The surface that the binder covers on flagellar protein FliS from Tissierella is mostly helical, with hydrophobic side chains lying among polar and charged ones. The binder is a helical miniprotein of 87 residues. Nothing here was measured experimentally; the structures and the effects on binding are all computational predictions.

Target sequence: MECITLEKKVMSTNDWGLIALLHEGLMERFEESLQAIEEKNNDKLSILINNSRDILTELLVTFREKDELSTNLRSLYLYTNKLITEAQIKKDPTFFRKAIDVINPIYIGFKGLELKEEPNIVSGLTYGKGNLEEHNIKSGKIFQG

Starting binder sequence: NRGRAGLAILRLIVFIFLGDEEEIREQLEEIREALEEEGLDLEDVLEELEYIRDIIKENFSDETFEKFDKVFEEFAEELEEEIEEEQ

Modelled complex:
């Protein structure tokens, strides 16, 4: 079985696939955090949790609109943030397993959407919610795109 | 709807979180090239990139920002030198 690099995945997918990659990366960090707890490596755990929170923040921004899907996703990302905080405080790896259980179905959903779209076609996942003008604007391209 | 620059910015975000310095730099180059294709001169490209840097700084941990900024500072310095040479 050939291992596909992150670069190949990023360059060969669409907006849905890029969002799915963030969820995959998040779950990988949850697994590493679980192992860090078992190894009693608190420095490594802290780094992984900070990285995970940054990814969750990006997802919260990505789904900032008021529609039902975005509102439900934000609730799940906020709950995930709570789970990883409890895991760190209690040094209890089962909270990371719960966090993975929350994120994995979301990941599968976005993988399904990826398959419905052509690779590298810009659909404006964060953009198409009405906030983004045509590109070549100076301010807020990240938020819009 | 999302143009070449917008796609490169989204890829940049993914590489900041999940990738390495080389991948981050490659997307900064792609963003530059995309913006130049849209007609921006290098001063406008640098201004847009600095705006993206500010957004990253405001929204992410110091650790994530420093990973990005290490690459960005070198990239921006090179652009500044190119701008001066074109004077």
């Amino acid at each position: 079985m050939e291992c596909i690099t992150l670069e190949k995945k990023v360059m060969s997918t669409n907006d849905w696939g890029l969002i799915a990659l963030l969820h995959e990366g998040l779950m990988e960090r949850f697994e590493e955090s679980l192992q860090a707890i078992e190894e009693k490596n608190n420095d490594k755990l802290s780094i992984l949790i900070n990285n995970s929170r940054d990814i969750l923040t990006e997802l919260l921004v990505t789904f900032r609109e008021k529609d039902e899907l975005s509102t439900n996703l934000r609730s799940l990302y906020l709950y995930t943030n709570k789970l990883i905080t409890e895991a760190q405080i209690k040094k209890d790896p089962t909270f990371f397993r719960k966090a993975i259980d929350v994120i994995n179905p979301i990941y599968i959903g976005f993988k399904g959407l990826e398959l419905k779209e052509e690779p590298n076609i810009v659909s404006g996942l964060t953009y198409g919610k009405g906030n983004l003008e045509e590109h070549n604007i100076k301010s807020g391209k990240i938020f819009q795109g | 709807n999302r143009g070449r620059a917008g796609l490169a910015i989204l890829r940049l975000i993914v590489f900041i979180f999940l990738g390495d310095e080389e991948e981050i730099r490659e997307q900064l180059e792609e963003i530059r090239e995309a913006l130049e294709e849209e007609g921006l001169d290098l001063e406008d490209v640098l201004e847009e990139l600095e705006y993206i840097r500010d957004i990253i700084k405001e929204n992410f941990s110091d650790e994530t920002f420093e990973k990005f900024d290490k690459v960005f500072e070198e990239f921006a310095e090179e652009l500044e030198e190119e701008i001066e040479e074109e004077q």

At the start, the binder's first helix lies against target residues including Val10, Leu18 and Leu22, while the loop leading into its fourth helix meets target Asp54 and Glu58. Each variant is compared with the baseline, the best design so far, and its swaps, all in the binder, are carried forward only if it comes out ahead.

The first variant pairs p.Leu7Ala in helix 1 with p.Glu48Gln in helix 3, and is predicted to bind more weakly. Binder Leu7 only grazes target Asp15, Leu18 and Asn120, and Glu48 has no steady partner. One swap trims a hydrophobic side chain and the other removes a negative charge. The variant cannot be placed on the target with confidence, so its contacts are unknown, and neither swap can be singled out.

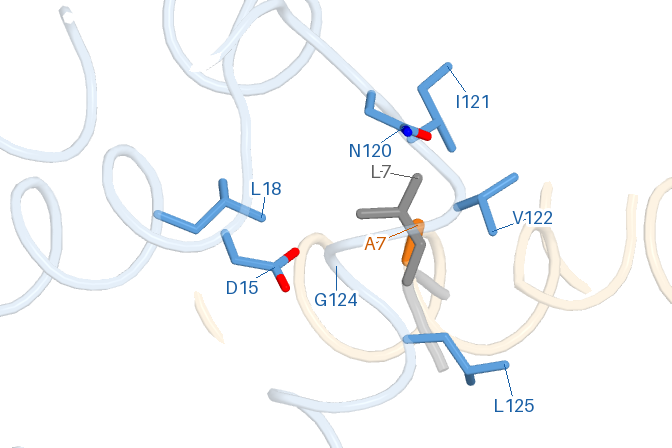
Close-up of p.Leu7Ala near target Asp15, Leu18 and Asn120, with the old side chain gray, the new one orange and target residues blue. Here and below, any dashes link polar atoms that lie close in one sampled model; the text follows the consensus of the predictions, so the two can differ.

In helix 1, p.Phe17Met is predicted to be damaging. Binder Phe17 rests against target Asp54, Ile55 and Glu58, and its backbone hydrogen-bonds to Arg29. Methionine is also hydrophobic, but it is slender and flexible and may fill this space less well. That remains an inference, since no reliable pose emerges.

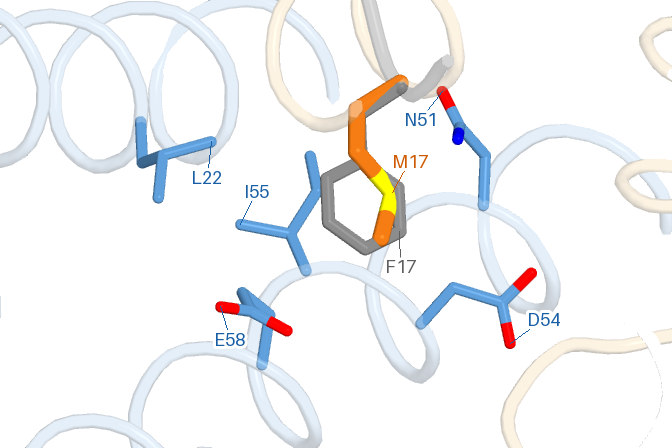
Close-up of p.Phe17Met with target Leu22, Asn51, Asp54, Ile55 and Glu58.

The helix 2 swap p.Gln27Ala comes out far behind in the prediction. Binder Gln27 merely brushes target Met11, and the alanine variant has no well-defined position on the target. Alanine usually suits a helix, and so light a contact does not explain so large a setback.

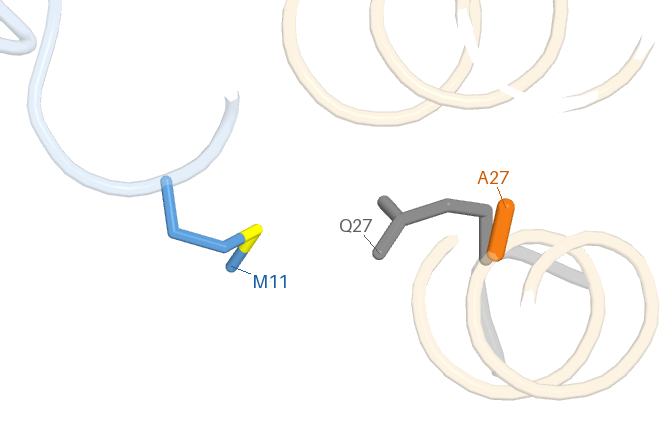
Close-up of p.Gln27Ala with target Met11, the variant laid onto the earlier design's pose.

With p.Glu26Gly, also in helix 2, the design is expected to be a weaker binder. Binder Glu26 sits close to target Glu7, so removing its charge might be expected to ease repulsion. Glycine, however, also removes the whole side chain and tends to loosen a helix, which may outweigh any relief. The modelled complex is too uncertain to tell.

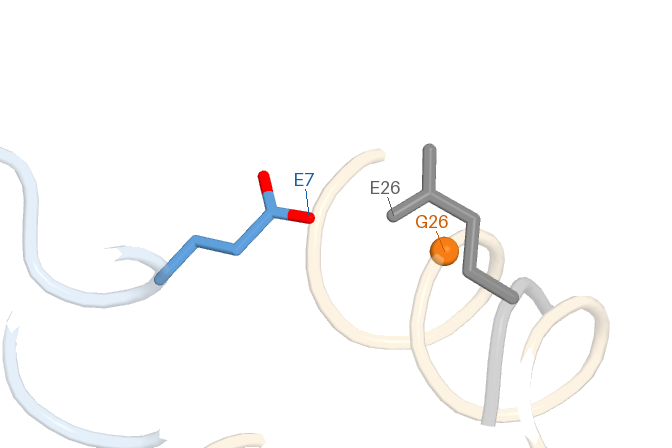
Close-up of p.Glu26Gly with target Glu7.

In the loop before helix 4, p.Ser61Arg is predicted to be strongly deleterious. Binder Ser61 hydrogen-bonds to target Asp54 through both its backbone and its side chain. Arginine offers a complementary charge, yet the variant finds no dependable pose. A short hydroxyl-bearing side chain probably fits this close approach in a way that a long one cannot.

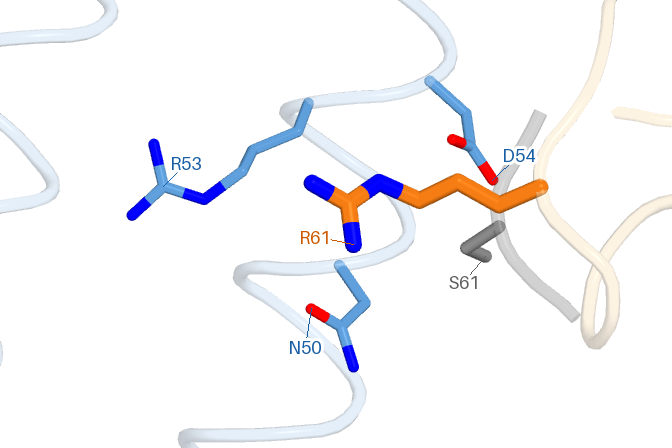
Close-up of p.Ser61Arg with target Asn50, Arg53 and Asp54.

Made together in helix 1, p.Leu10Asp and p.Ile13Val are predicted to be damaging. Binder Leu10 lies against target Asp15 and Leu18, and Ile13 against Glu58. Aspartate would bring a negative charge up to Asp15, while valine would shorten the reach toward Glu58. Either could contribute, and the binding geometry is left unresolved.

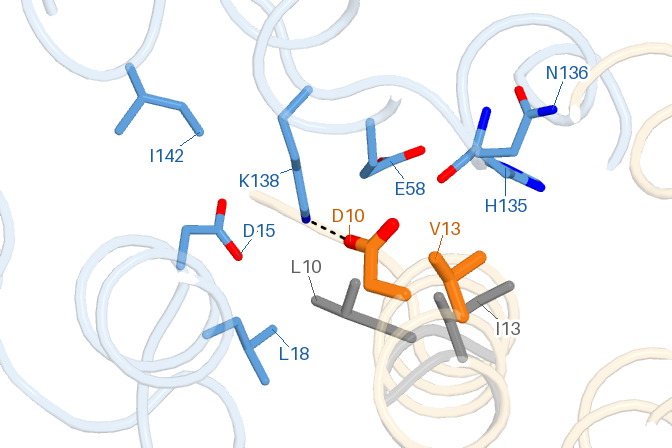
Close-up of p.Leu10Asp and p.Ile13Val with target residues including Asp15, Leu18 and Glu58.

The variant carrying p.Glu63Phe, in helix 4, is predicted to bind more weakly. Binder Glu63 leans on target Ile47, which might seem a natural partner for an aromatic ring. No trustworthy arrangement results, though, a reminder that one hydrophobic neighbor does not make a pocket.

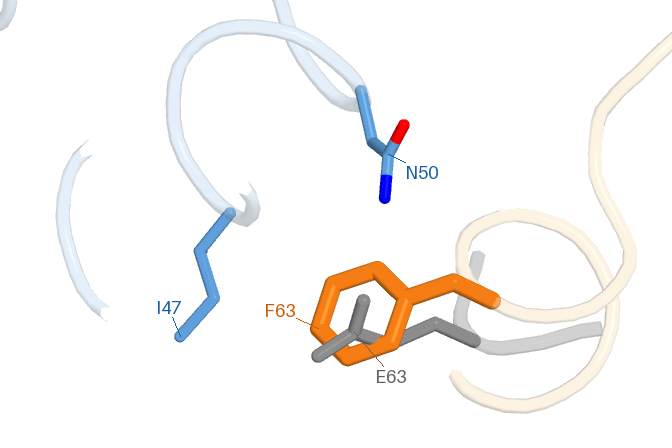
Close-up of p.Glu63Phe with target Ile47 and Asn50.

In the loop at the binder's N-terminus, p.Arg2Ile is predicted to be deleterious. Binder Arg2 lies against target Asp15 and forms a salt bridge with it. Isoleucine is short and uncharged, so it is plausibly a poor match for this acidic spot, although its own contacts cannot be established.

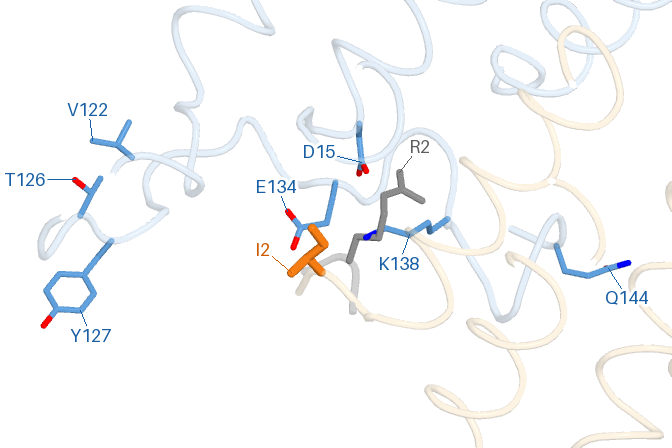
Close-up of p.Arg2Ile with target residues including Asp15, Val122 and Thr126.

Combining p.Gly6Gln and p.Arg11Phe in helix 1 gives what is expected to be a much weaker binder. Binder Gly6 has no lasting target contact, but Arg11 stretches across target Val10, Met11 and Leu18 and hydrogen-bonds to the Met11 backbone. A phenylalanine side chain cannot make that bond, and glutamine adds bulk where there was none. With two changes and no credible pose, the cause stays open.

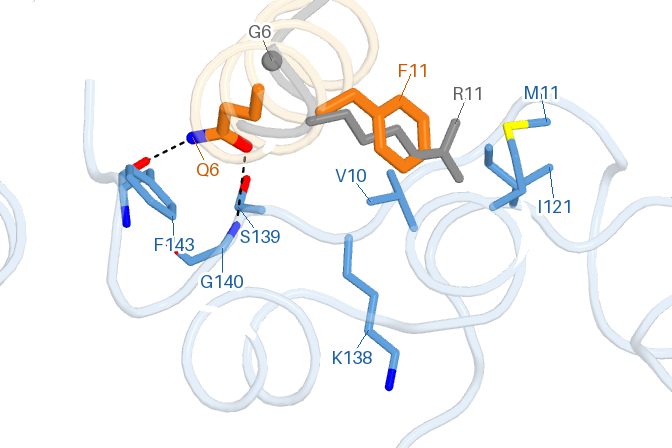
Close-up of p.Arg11Phe and p.Gly6Gln with target residues including Val10 and Met11.

Back in helix 4, p.Glu63Met comes out behind in the prediction. Methionine could in principle preserve the contact of binder Glu63 with target Ile47, but the placement is again unreliable. Since both a rigid and a flexible hydrophobic replacement fare worse, the charge or polarity of glutamate may be useful here.

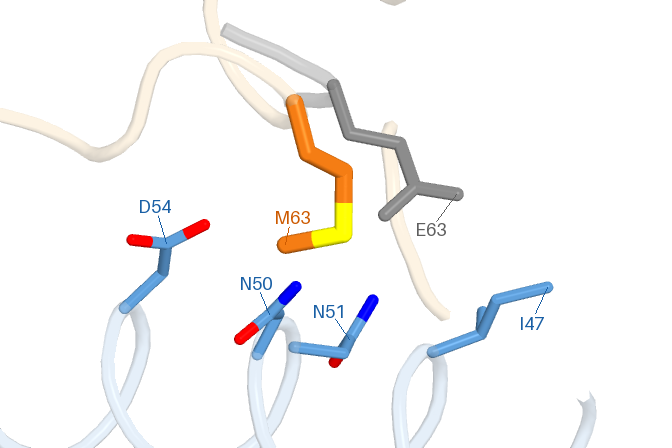
Close-up of p.Glu63Met with target Ile47, Asn50, Asn51 and Asp54, the variant laid onto the earlier design's pose.

The N-terminal pair p.Arg2Phe and p.Gly3Ala is predicted to be damaging. Like isoleucine, phenylalanine cannot reproduce the charge pairing of binder Arg2 with target Asp15. Gly3 holds no steady contact, but alanine would restrict the loop's flexibility, so it may share responsibility. The prediction does not settle on a pose.

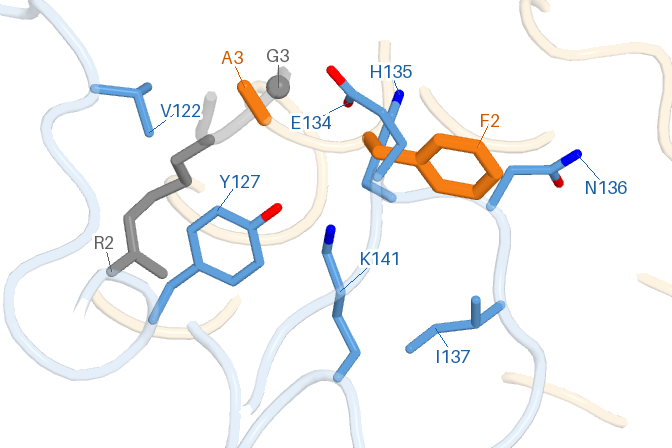
Close-up of p.Arg2Phe and p.Gly3Ala with target residues including Val122, Tyr127 and Glu134, the variant laid onto the earlier design's pose.

A variant with p.Phe15Tyr in helix 1 and p.Gln27Leu in helix 2 is predicted to bind far more weakly. Binder Phe15 nestles against target Leu6, Glu7 and Val10, and Gln27 just reaches Met11. Tyrosine's hydroxyl could be awkward in a largely hydrophobic contact, but position 27 has already proved sensitive by itself. The new contacts are indeterminate, and the effects cannot be separated.

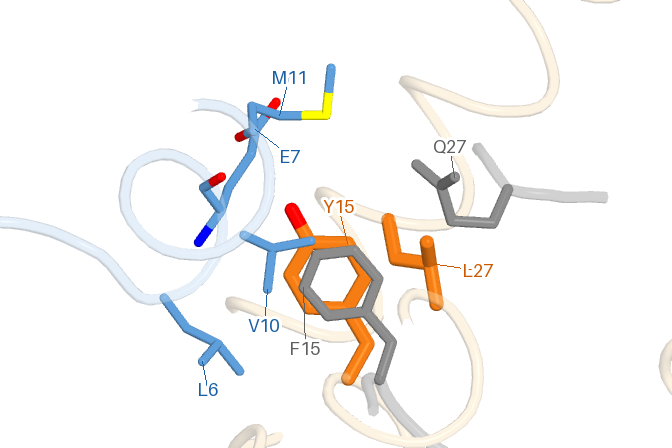
Close-up of p.Phe15Tyr and p.Gln27Leu with target Leu6, Glu7, Val10 and Met11.

Reversing a charge in helix 3 with p.Glu48Arg is predicted to be highly deleterious. Binder Glu48 has no regular target partner in the baseline, and the arginine variant docks without confidence, so contacts offer no explanation. Both variants that remove this negative charge fare worse, hinting at a longer-range electrostatic role.

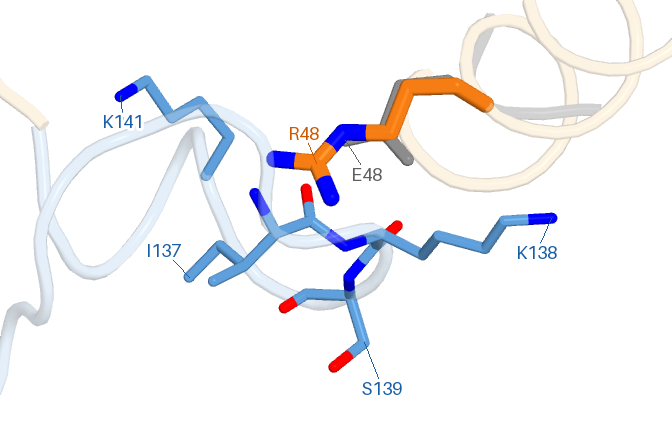
Close-up of p.Glu48Arg with target Ile137, Lys138, Ser139 and Lys141, the variant laid onto the earlier design's pose.

At the start of helix 1, p.Arg4Ile is expected to give a weaker binder. Binder Arg4 makes no persistent contact with the target, and the variant's position is uncertain. Trading a charge for a β-branched hydrophobic group could affect the helix itself, but the interface gives no clue.

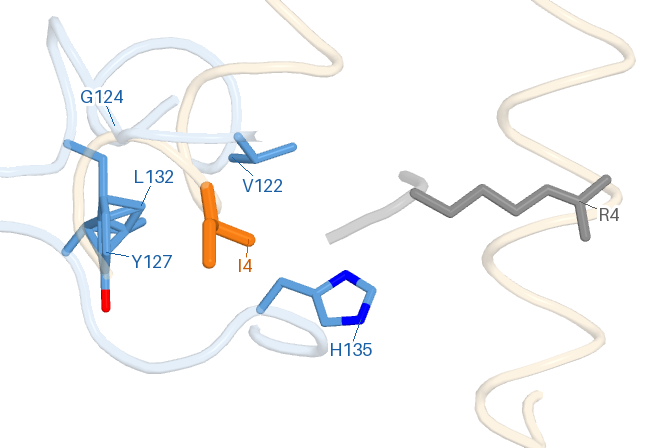
Close-up of p.Arg4Ile with target Val122, Gly124, Tyr127, Leu132 and His135, the variant laid onto the earlier design's pose.

The helix 1 swap p.Phe17Leu is predicted to be advantageous, and this variant replaces the starting design as the baseline. Binder Leu17 keeps the contacts with target Asp54, Ile55 and Glu58, while its backbone hydrogen bond moves from Arg29 to Asn51. The pose shifts, and the neighboring binder Leu18 picks up target Leu21 and Leu22 along with a backbone hydrogen bond to Arg29. Leucine is more compact than phenylalanine and, unlike methionine, branched, so its shape may let this end of the helix seat more snugly.

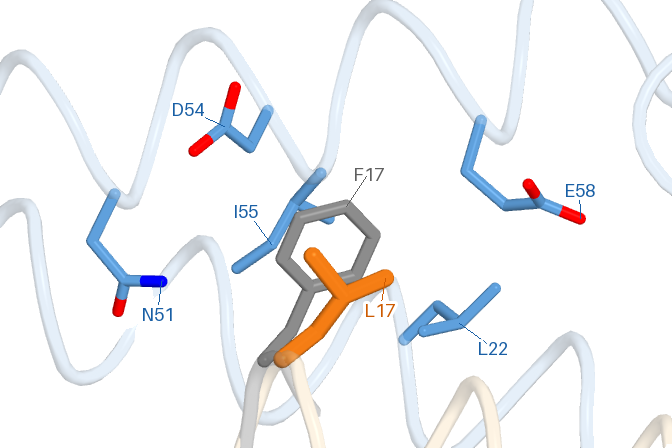
Close-up of p.Phe17Leu with target Leu22, Asn51, Asp54, Ile55 and Glu58.

Joining p.Leu17Phe in helix 1 with p.Glu47Ala in helix 3 is predicted to be damaging, so Leu17 stays. The restored phenylalanine returns its backbone hydrogen bond to target Arg29. As the pose moves, binder Leu18 loses its own bond to Arg29 and its packing against target Leu22 and Ile55, though binder Phe60 gains target Thr57. Binder position 47 has no steady contact in either form. The reversal supports leucine at 17, but an effect of the alanine cannot be excluded.

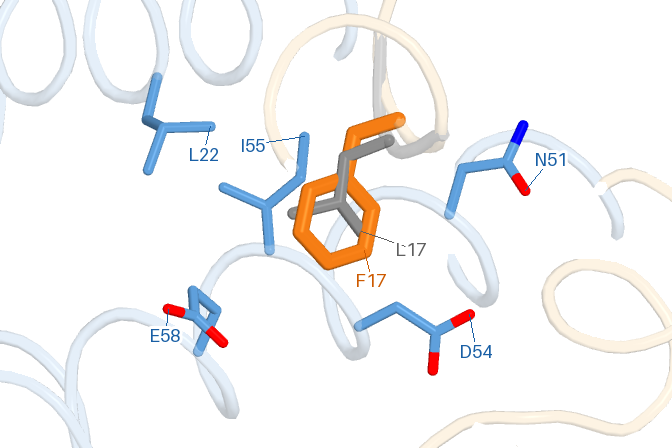
Close-up of p.Leu17Phe with target Leu22, Asn51, Asp54, Ile55 and Glu58.

In helix 2, p.Gln27Gly comes out far ahead in the prediction and joins Leu17 in the baseline. The faint contact of binder Gln27 with target Met11 disappears, and glycine makes no steady one of its own. Instead the binder repositions, bringing its Glu30 against target Met11 and its Ile55 against target Leu132. Making room is an incomplete explanation, because alanine is also small and fared much worse. Perhaps glycine's backbone freedom matters, or perhaps the gain depends on Leu17, which the alanine and leucine variants lacked.

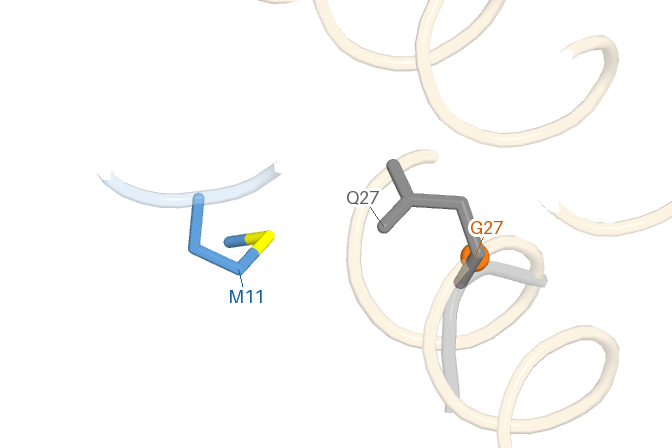
Close-up of p.Gln27Gly with target Met11.

With p.Leu10His in helix 1 and p.Leu40Val in a loop, the design is predicted to bind more tightly, and both swaps are carried forward. In the baseline, binder Leu10 touches target Leu18 and Leu125. Histidine keeps Leu18, gives up Leu125, and both packs against and hydrogen-bonds to Asp15. The pose adjusts too, with binder Phe15 reaching target Met11, binder Leu17 reaching target Leu22, and binder Tyr51 reaching target Asn131. A ring that can donate a hydrogen bond plausibly suits this half-acidic, half-hydrophobic spot, where the earlier aspartate would face repulsion. Position 40 has no steady target contact before or after, but the pairing prevents crediting histidine alone.

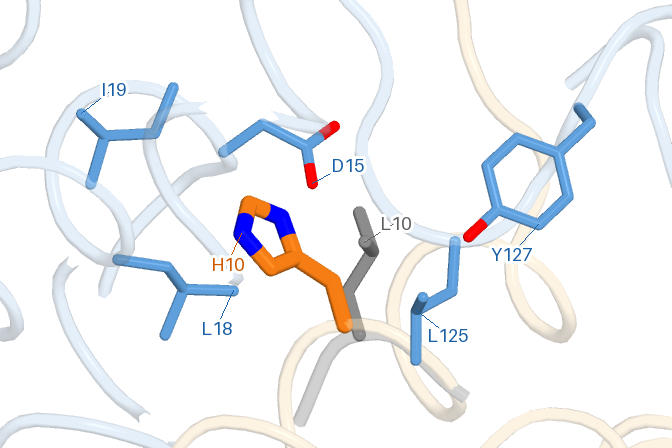
Close-up of p.Leu10His with target Asp15, Leu18, Ile19, Leu125 and Tyr127.

At the N-terminus, p.Arg2Lys is predicted to be neutral, and the baseline keeps arginine. The pose shifts, and binder Lys2 holds no steady contact, losing the salt bridge to target Asp15. That bridge therefore seems dispensable in this background. Lysine retains the positive charge that isoleucine and phenylalanine lacked, which may account for the difference, although those were tried on the starting design.

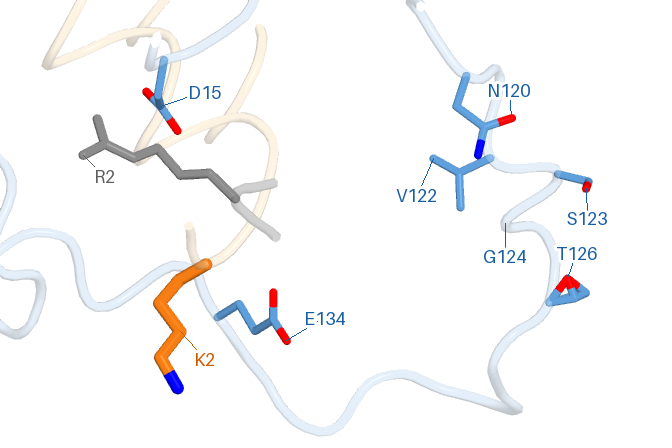
Close-up of p.Arg2Lys with target residues including Asp15, Asn120 and Val122.

The best design overall carries p.Leu10His, p.Phe17Leu, p.Gln27Gly and p.Leu40Val. It comes out far ahead of the starting design in the prediction, and its interface is modelled with confidence.

Final binder sequence: NRGRAGLAIHRLIVFILLGDEEEIREGLEEIREALEEEGVDLEDVLEELEYIRDIIKENFSDETFEKFDKVFEEFAEELEEEIEEEQ

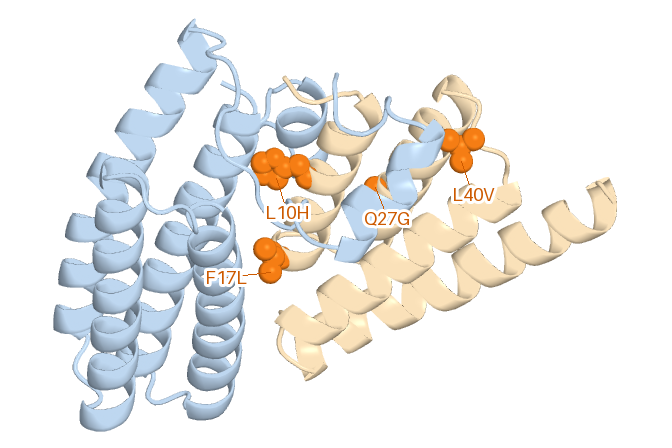
The whole final complex, with the target pale blue, the binder pale orange and the side chains that differ from the start as orange spheres.

For this target, the predictions favor a first helix that lays hydrophobic side chains at binder positions 13, 14, 15, 17 and 18 across target Leu6, Val10, Leu18, Leu21, Leu22, Ile55 and Glu58, with leucine preferred to phenylalanine or methionine at 17. Around this core, the best design places short hydrogen-bonding groups, binder Ser61 and Thr64, at target Asp54, and binder His10 and Arg2 at target Asp15. Its Arg11 combines packing with hydrogen bonds to the backbone of target Val10 and Met11. Glycine is favored at binder position 27, at least alongside Leu17. Helix 3 extends the interface, with binder Tyr51 and Ile55 on target Leu132 and binder Glu48 hydrogen-bonded to target His135.

The predictions argue against hydrophobic replacements at binder positions 2, 4 and 63, arginine at 48 or 61, glycine at 26 and alanine at 27. Aspartate at 10, phenylalanine at 11 and tyrosine at 15 are also suspect, though each was tried only alongside another swap.